# A nanobody on the helices of a STAS-like domain

The surface this nanobody covers is mostly helical. One stretch offers neighboring tyrosines and a lysine, another presents an arginine beside a phenylalanine, and glutamates sit on the loops at the edges. It belongs to a STAS-like domain-containing protein from Lactobacillaceae.

Target sequence: MKKIELSFDSSLRGLVGFSYGKENFKEQVENQVNSNFDEEIEIIFPDNITRIASSFTQGFFNKLISTYGYYDVIKHVTVKTQSDGLTRRVFKGLE

Starting nanobody: QVQLQESGGGLVQPGGSLRLSCAASGRIDSTDLMSWFRQAPGKEREFVAVALSSPRKRFYADSVQGRFTVSRDDAKNTVYLQMNSLKPEDTAVYYCAIRSVLKRFSEYDYWGQGTQVTVSS

The two are predicted to dock like this:
């Protein structure tokens, strides 16, 4: 399993916006996902992020979901945030 | 701990219909994935369908798309699989499964014991 630690400005508390989500996936994740998408990955949000809007989540996962389908993405991707509740809200935002 | 019990399997003629139910006991979060898998003799277990809490988020294997419908009733902790236009190749043991989005795919899946579906001409 590959761990991908996301980096954001330390003053940020919330992540919002579809385009911002897409940009962060491209800049921080895309180069680390193999072309076969057969390796499990863990995406780690830093603890200063306490809010993640559904718009950000949808943008962030857009390329993976459009390429591999929702079910294959959740088979290979886990998300870690500062709390289980925030992590569940990330996945709720993709529904 | 979550326990899963499937029901509704049986023998049916080609072109027939069956509705499977899977009742869950224990605590289930709305973000948990409620899925159906099947295993035919001598084959690997394969994905059939998955239901999320949103009614618009349901996904199917290509082999059953358009014939099977998955649904869930969170108030009853139950997932259903409506199987229409059944074919002999649908013959299998059908399993329901629940997975938390907090866990890796392989670590904390709950599985039922399975229910036999036989489609025989």
């Amino acid at each position: 399993m590959k761990k991908i630690e996301l980096s954001f400005d330390s003053s940020l508390r919330g992540l919002v916006g579809f385009s911002y989500g897409k940009e962060n996936f491209k800049e921080q994740v895309e180069n680390q996902v193999n072309s076969n998408f057969d390796e499990e990955i863990e995406i780690i949000f830093p603890d200063n992020i306490t809010r993640i809007a559904s718009s950000f989540t949808q943008g962030f996962f857009n390329k993976l979901i459009s390429t591999y389908g929702y079910y294959d993405v959740i088979k290979h991707v886990t998300v870690k945030t500062q709390s289980d509740g925030l992590t569940r809200r990330v996945f709720k935002g993709l529904e | 701990q979550v326990q899963l019990q499937e029901s509704g399997g049986g023998l049916v003629q080609p072109g027939g219909s069956l509705r499977l139910s899977c009742a869950a006991s224990g605590r289930i979060d709305s973000t948990d994935l409620m899925s159906w898998f099947r295993q035919a003799p001598g084959k690997e277990r394969e994905f059939v369908a998955v239901a999320l809490s949103s009614p618009r988020k349901r996904f199917y294997a290509d082999s059953v798309q358009g014939r099977f419908t998955v649904s869930r009733d969170d108030a009853k902790n139950t997932v259903y699989l409506q199987m229409n236009s059944l074919k002999p190749e649908d013959t299998a043991v059908y399993y329901c499964a629940i997975r938390s989005v907090l866990k890796r795919f392989s670590e904390y899946d709950y599985w039922g014991q399975g229910t036999q579906v036989t489609v025989s001409s």

Every structure and outcome here is a model's prediction of the interface, with no lab measurement behind it. Numbering runs sequentially along each chain, not by an antibody scheme.

At the start, the binder's CDR1 loop gathers around the target's R88, CDR2 lies against its Y70, Y71 and E95, and CDR3 reaches from its F91 to its E40. A script picks the swaps, all in the binder, and each mutant is built on and compared with the incumbent, the best design so far.

## The tyrosines and the arginine

With V50->L/F105->Q, binding is expected to stay about level with the starting design. In CDR2, leucine rests against the target's Y71 much as valine does. In CDR3, glutamine gives up the ring's contact with the target's K75, and the binder's S53 also loses its hydrogen bond to the target's E95. These contacts seem dispensable in this setting, but the starting design stays.

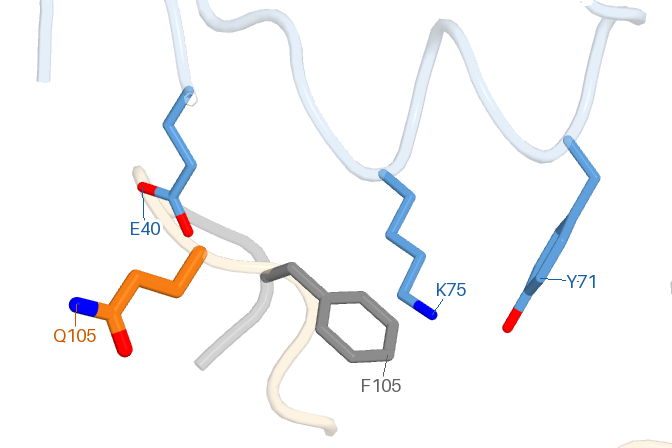
F105->Q near the target's E40, Y71 and K75, with the old side chain gray, the new one orange and target residues blue. Only one of the repeated predictions is pictured each time, with dashes for its possible hydrogen bonds; the text goes by what most predictions agree on, which may be fewer bonds.

T31->Q/S54->Y appears to impair predicted binding, and the model cannot place the mutant reliably. In the incumbent, CDR1's T31 hydrogen-bonds to the target's R88 and leans on its K92, while CDR2's S54 only grazes its E95. Both replacements are larger, so crowding is plausible at either site.

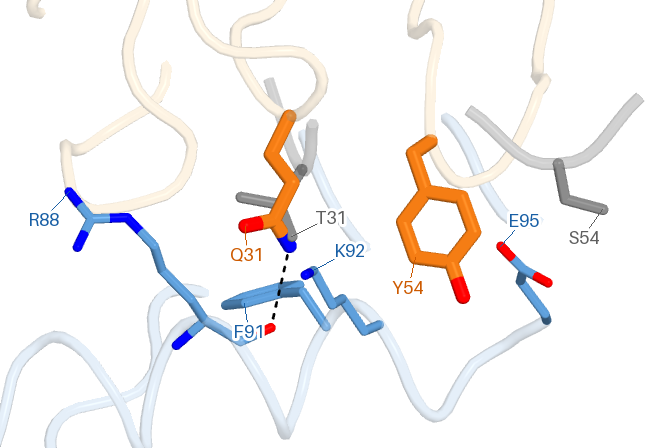
T31->Q/S54->Y with the target's R88, F91, K92 and E95.

Taken as a pair, D29->V/F59->R appears to disfavor binding in the model, leaving no trustworthy pose. Valine cannot make the salt bridge that CDR1's D29 forms with the target's R88. Arginine puts a flexible, charged chain where CDR2's F59 lays a ring against the target's Y70. Either loss could matter.

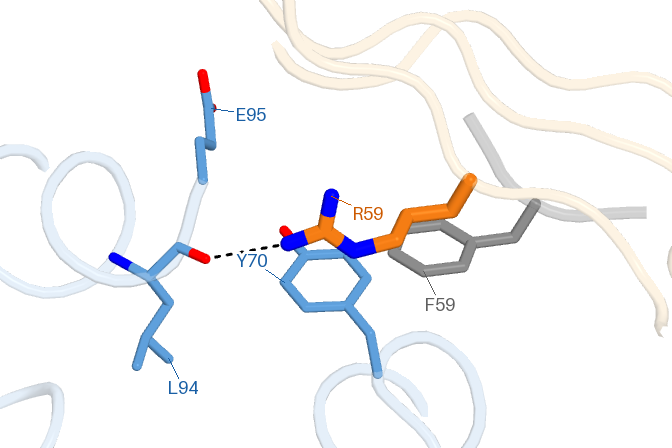
F59->R beside the target's Y70, L94 and E95.

For predicted binding, V50->D/F59->W is strongly beneficial, and the mutant becomes the incumbent. Aspartate keeps valine's contact with the target's Y71 and adds a hydrogen bond to it. Tryptophan's wider ring spans the target's Y70 and Y71, where phenylalanine reaches only Y70. Tyrosine offers both a hydroxyl and an aromatic face, so the swaps may complement each other. The gain comes even though the binder's framework F47 leaves Y71 and its S53 loses the bond to the target's E95.

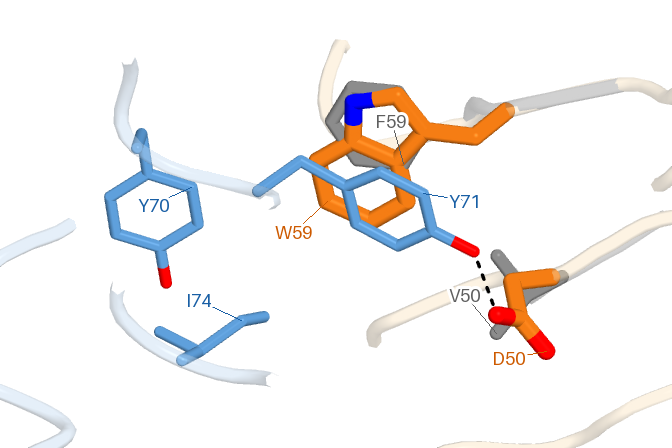
F59->W/V50->D at the target's Y70, Y71 and I74, with the old binder laid onto the new pose.

## CDR3 across the helices

With V101->Y/L102->A, binding is expected to fall far below the incumbent's, and no dependable pose emerges. The binder's V101 nestles against the target's R88 and F91, and its L102 covers the target's D84, T87 and R88. Tyrosine may overfill the first site, while alanine may leave the second bare.

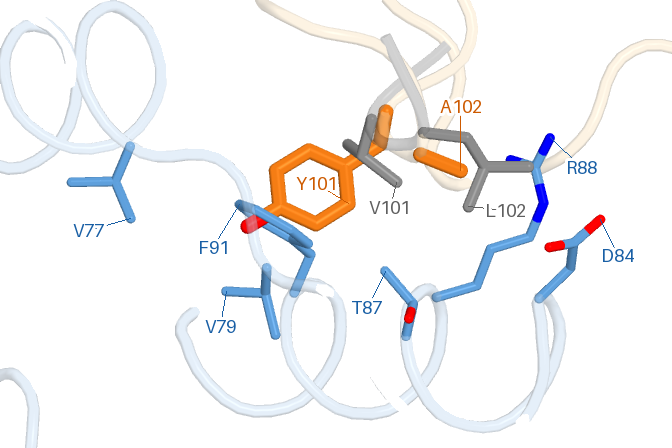
V101->Y/L102->A laid onto the earlier pose, near the target's D84, T87, R88 and F91.

D29->Q/L102->F appears to improve predicted binding, and both swaps carry forward. Phenylalanine lays a broader surface over the same target residues, D84, T87 and R88. Elsewhere, the binder's T31 reaches the target's F91, its R99 hydrogen-bonds to the backbone of the target's K75, and the backbone of its F105 bonds to the target's E40.

There is a price at the target's R88. Glutamine still touches it but cannot form a salt bridge, and the binder's T31 and D32 lose their polar links to it too. A better-seated CDR3 may outweigh these losses, though neither swap is tested alone.

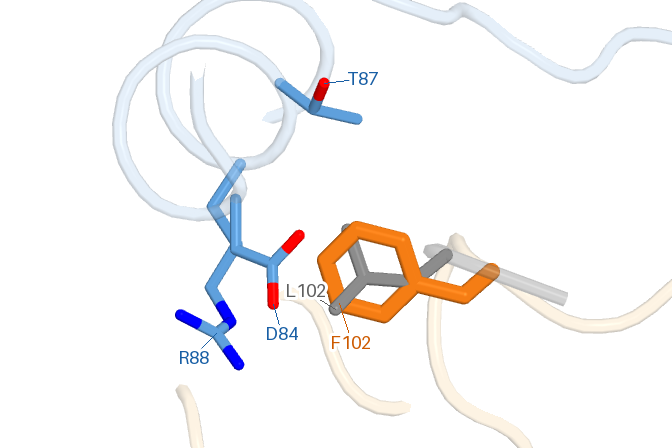
L102->F against the target's D84, T87 and R88.

Taken together, R99->I/F102->N appears to disfavor binding heavily, with the predicted placement turning uncertain. Isoleucine has no side-chain donor to replace arginine's hydrogen bond to the backbone of the target's K75. Asparagine, small and polar, is probably a poor substitute for the ring lying over the target's D84, T87 and R88.

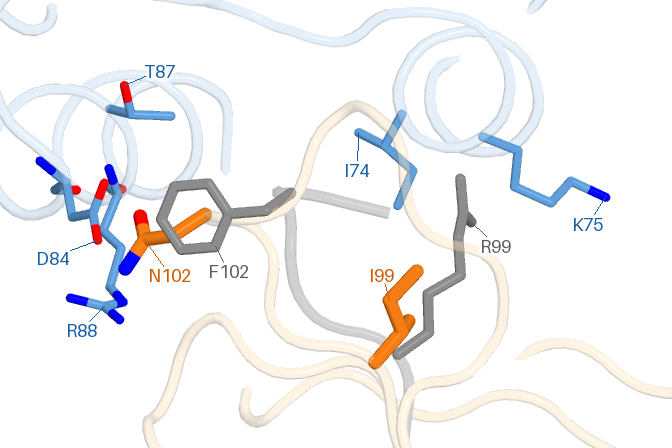
R99->I/F102->N laid onto the earlier pose, near the target's K75, D84, T87 and R88.

For computed binding, R99->N/V101->A is highly detrimental, and the complex again fails to settle. Asparagine can donate a hydrogen bond but may lack arginine's reach to the target's K75. Alanine trims away the methyl groups with which valine can meet the target's F91.

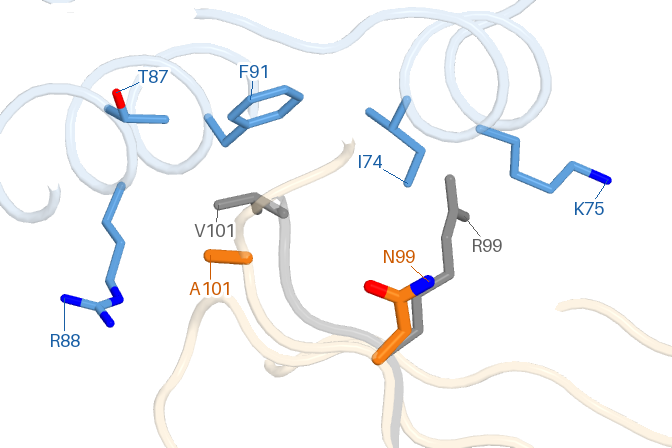
V101->A/R99->N laid onto the earlier pose, near the target's I74, K75, R88 and F91.

## Around Y70, K92 and E40

With S30->K/L52->F, binding is expected to drop sharply, and the model finds no convincing arrangement. CDR1's S30 just brushes the target's K92 and E95, so lysine would bring positive charge near both a like and an opposite charge. CDR2's L52 sits against the target's Y70, where a rigid ring may not fit. The blame cannot be divided.

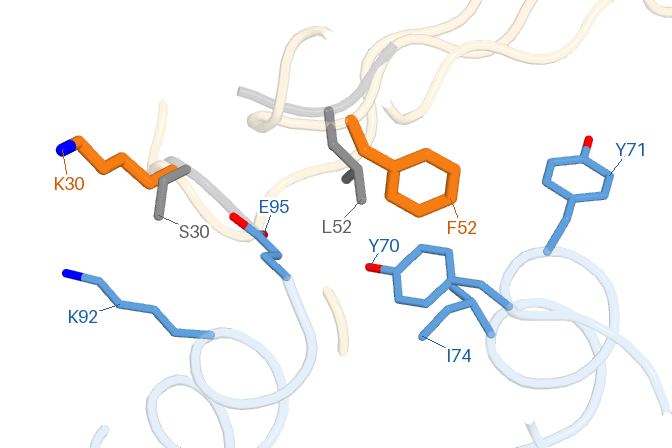
L52->F/S30->K with the target's Y70, Y71, K92 and E95.

S54->H/F105->Q appears to impair predicted binding. Binder position 54 makes no lasting contact as serine or histidine. The incumbent's F105, however, now touches the target's E40, K75 and H76 and bonds to E40 through its backbone, and glutamine keeps none of this.

The binder shifts, gaining contacts that include a salt bridge from its D50 to the target's K75. Meanwhile its R99 loses the bond to that lysine's backbone, and its F102 leaves the target's D84 and T87. F105->Q was tolerated in the first mutant, perhaps because the ring had less to do there.

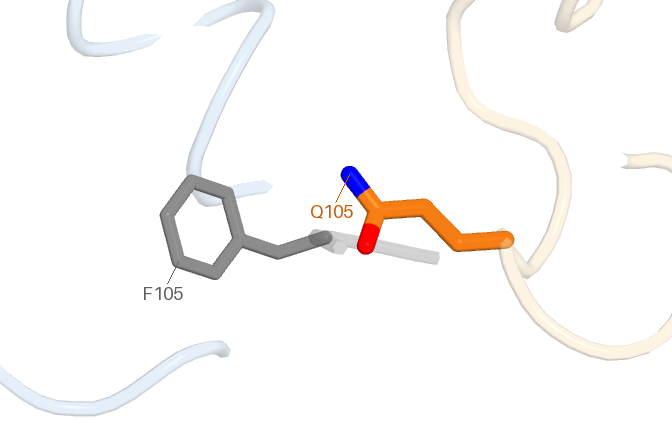
F105->Q with the old binder laid onto the new pose and no target residue close enough to draw.

Taken as a pair, Q29->D/F105->Y appears to favor binding in the model, making this the new incumbent. The restored aspartate regains its salt bridge to the target's R88, and the binder's T31 hydrogen bond and D32 salt bridge to that arginine return with it. Tyrosine keeps phenylalanine's contacts with the target's E40, K75 and H76, including the backbone bond. The rebuilt network around R88 is the visible explanation, but tyrosine may contribute too.

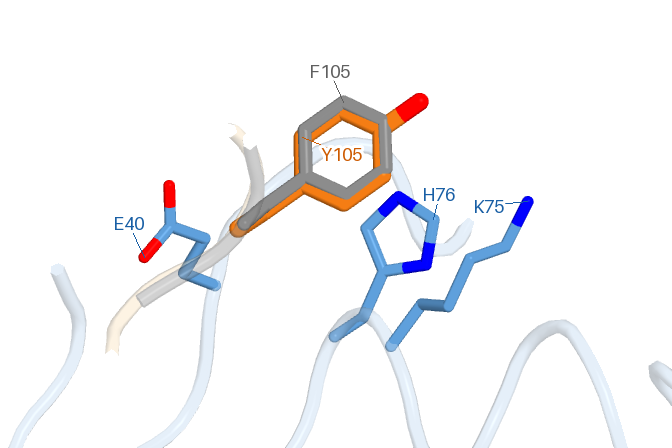
F105->Y beside the target's E40, K75 and H76.

For predicted binding, T31->Y/L52->I is severely detrimental, and no reliable complex forms. The binder's compact T31 bonds to the target's R88 while touching its F91 and K92, a spot that may be too tight for tyrosine. Isoleucine matches leucine's size but branches closer to the backbone, which could spoil the fit against the target's Y70.

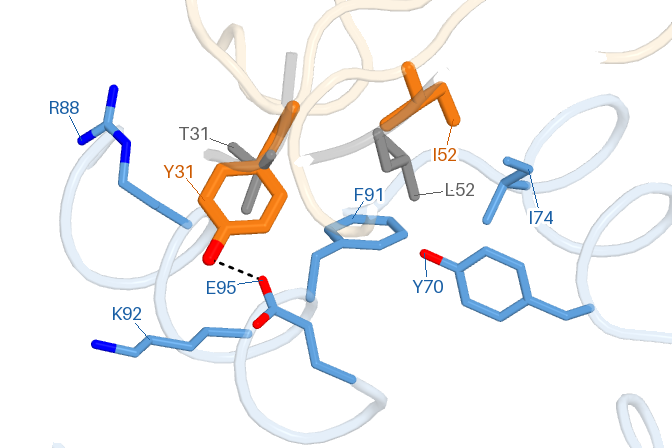
T31->Y/L52->I with the target's Y70, R88, F91 and K92.

With W59->F/Y105->I, binding is expected to fall well below the incumbent's. Isoleucine preserves the contacts with the target's E40, K75 and H76, even the backbone hydrogen bond. The evident loss is at binder position 59, where phenylalanine touches the target's Y71 but no longer its Y70.

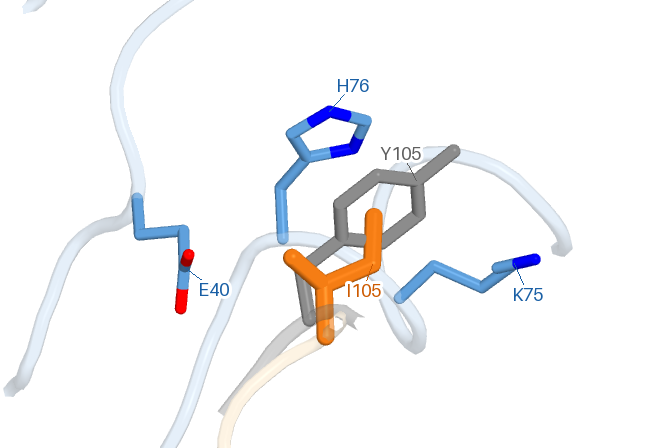
Y105->I beside the target's E40, K75 and H76.

W59->F/Y105->F also appears to impair predicted binding badly. Again the smaller ring at 59 leaves the target's Y70. Phenylalanine at 105 still touches the target's E40 and K75 but loses H76 and the backbone bond. The binder's L52 picks up the target's I74, while its S30 loses a hydrogen bond to the target's K92. Since this mutant and the previous one share W59->F, that swap is the leading suspect, though it is never isolated.

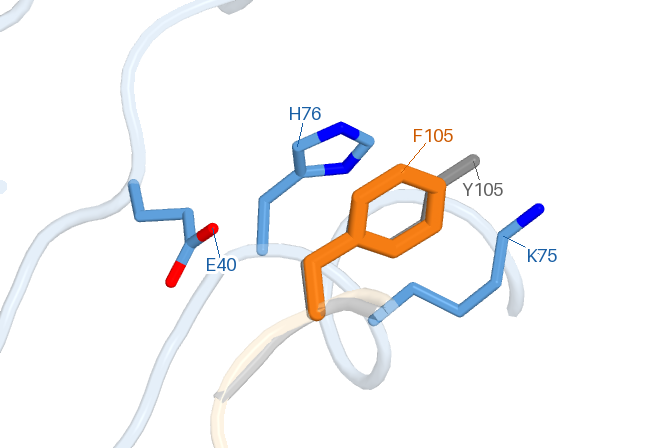
Y105->F beside the target's E40, K75 and H76.

## R88 and the other polar partners

Taken together, T31->V/D50->M appears to disfavor binding strongly, and the modelled pose becomes doubtful. Valine has threonine's shape without the hydroxyl that bonds to the target's R88. Methionine replaces the carboxylate that bonds to the target's Y71. Both swaps trade a hydrogen-bonding group for a greasy one.

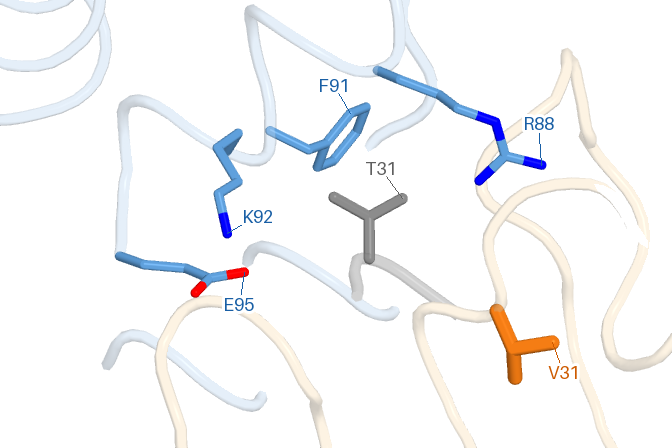
T31->V laid onto the earlier pose, near the target's R88, F91, K92 and E95.

For computed binding, D29->S/K103->R is very detrimental. Serine offers the target's R88 a hydrogen bond in place of a salt bridge. In CDR3, lysine only skims the target's T78, whereas arginine forms a salt bridge with its D84 but comes close to the like charge of R88.

The binder moves. Its D50 pairs with the target's K75, but its F102 slips off the target's D84 and T87, and its S30 loses the bond to the target's K92. New salt bridges apparently do not repay the disruption.

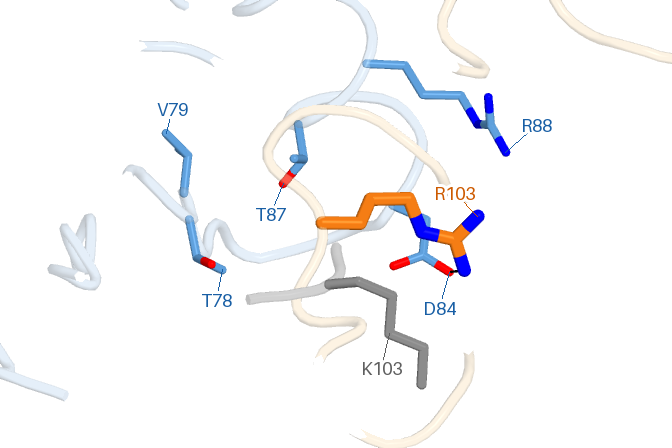
K103->R near the target's D84, T87 and R88, with the old binder laid onto the new pose.

With D32->S/S100->K, binding is expected to decrease steeply, and the model cannot settle on a placement. CDR1's D32 forms a salt bridge with the target's R88, and CDR3's S100 lies at that arginine's fringe. Removing a negative charge and adding a positive one probably makes the site less welcoming to it.

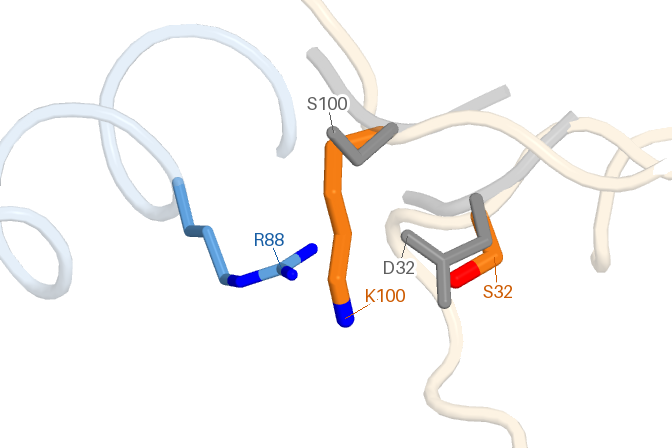
D32->S/S100->K laid onto the earlier pose, beside the target's R88.

V101->N/Y105->H appears to impair predicted binding greatly, leaving the complex poorly defined. Asparagine puts a polar amide where valine meets the target's hydrophobic F91. Histidine offers a smaller, more polar ring to the target's E40, K75 and H76. Either could be responsible.

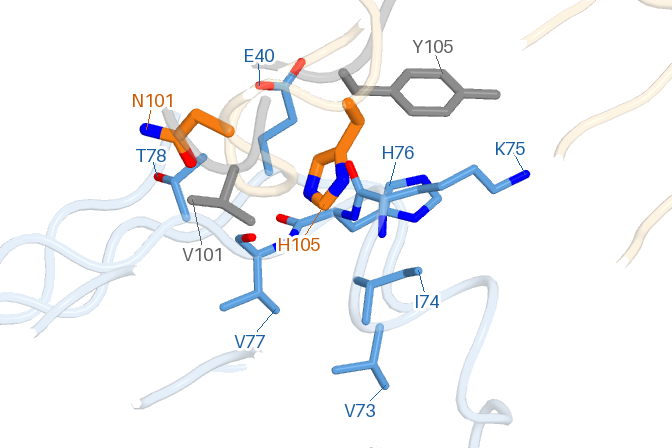
Y105->H/V101->N laid onto the earlier pose, near the target's E40, K75 and H76.

## The whole interface

The best design overall is the incumbent left by Q29->D/F105->Y. It differs from the start by V50->D/F59->W/L102->F/F105->Y, has a confidently modelled interface, and is predicted to bind far better.

Final nanobody: QVQLQESGGGLVQPGGSLRLSCAASGRIDSTDLMSWFRQAPGKEREFVADALSSPRKRWYADSVQGRFTVSRDDAKNTVYLQMNSLKPEDTAVYYCAIRSVFKRYSEYDYWGQGTQVTVSS

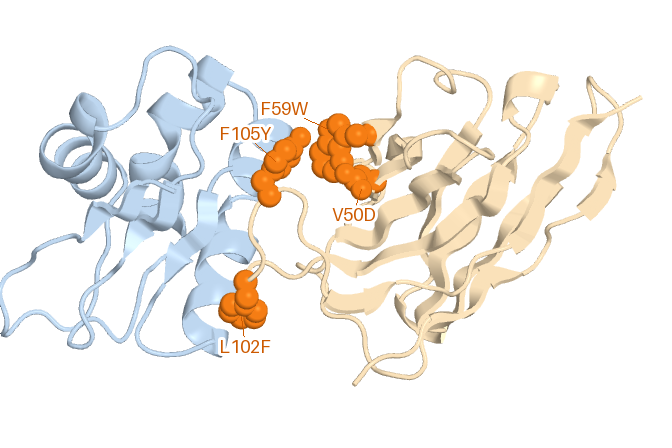
The final complex, with the target pale blue, the binder pale orange and side chains that differ from the start as orange spheres.

What does this target want? Every mutant carries paired swaps, so single-position preferences are inferences. Around the target's R88, the predictions favor acidic binder residues at 29 and 32 and a small hydroxyl-bearing threonine at 31, although a glutamine at 29 can be tolerated. At the target's Y70 and Y71, they favor tryptophan at 59 to span both rings, aspartate at 50 for a hydrogen bond, and leucine at 52.

In CDR3, they favor a long arginine at 99 reaching the backbone of the target's K75, a compact hydrophobic valine at 101 against its F91, and phenylalanine at 102 over its D84, T87 and R88. Tyrosine at 105 accompanies the best predicted fit at the target's E40, K75 and H76.

The predictions argue against adding positive charge near the target's R88, enlarging binder positions 31 or 101, and shrinking 59 or 102. They also warn against accepting a new salt bridge when it comes with CDR3 sliding off the target's helix.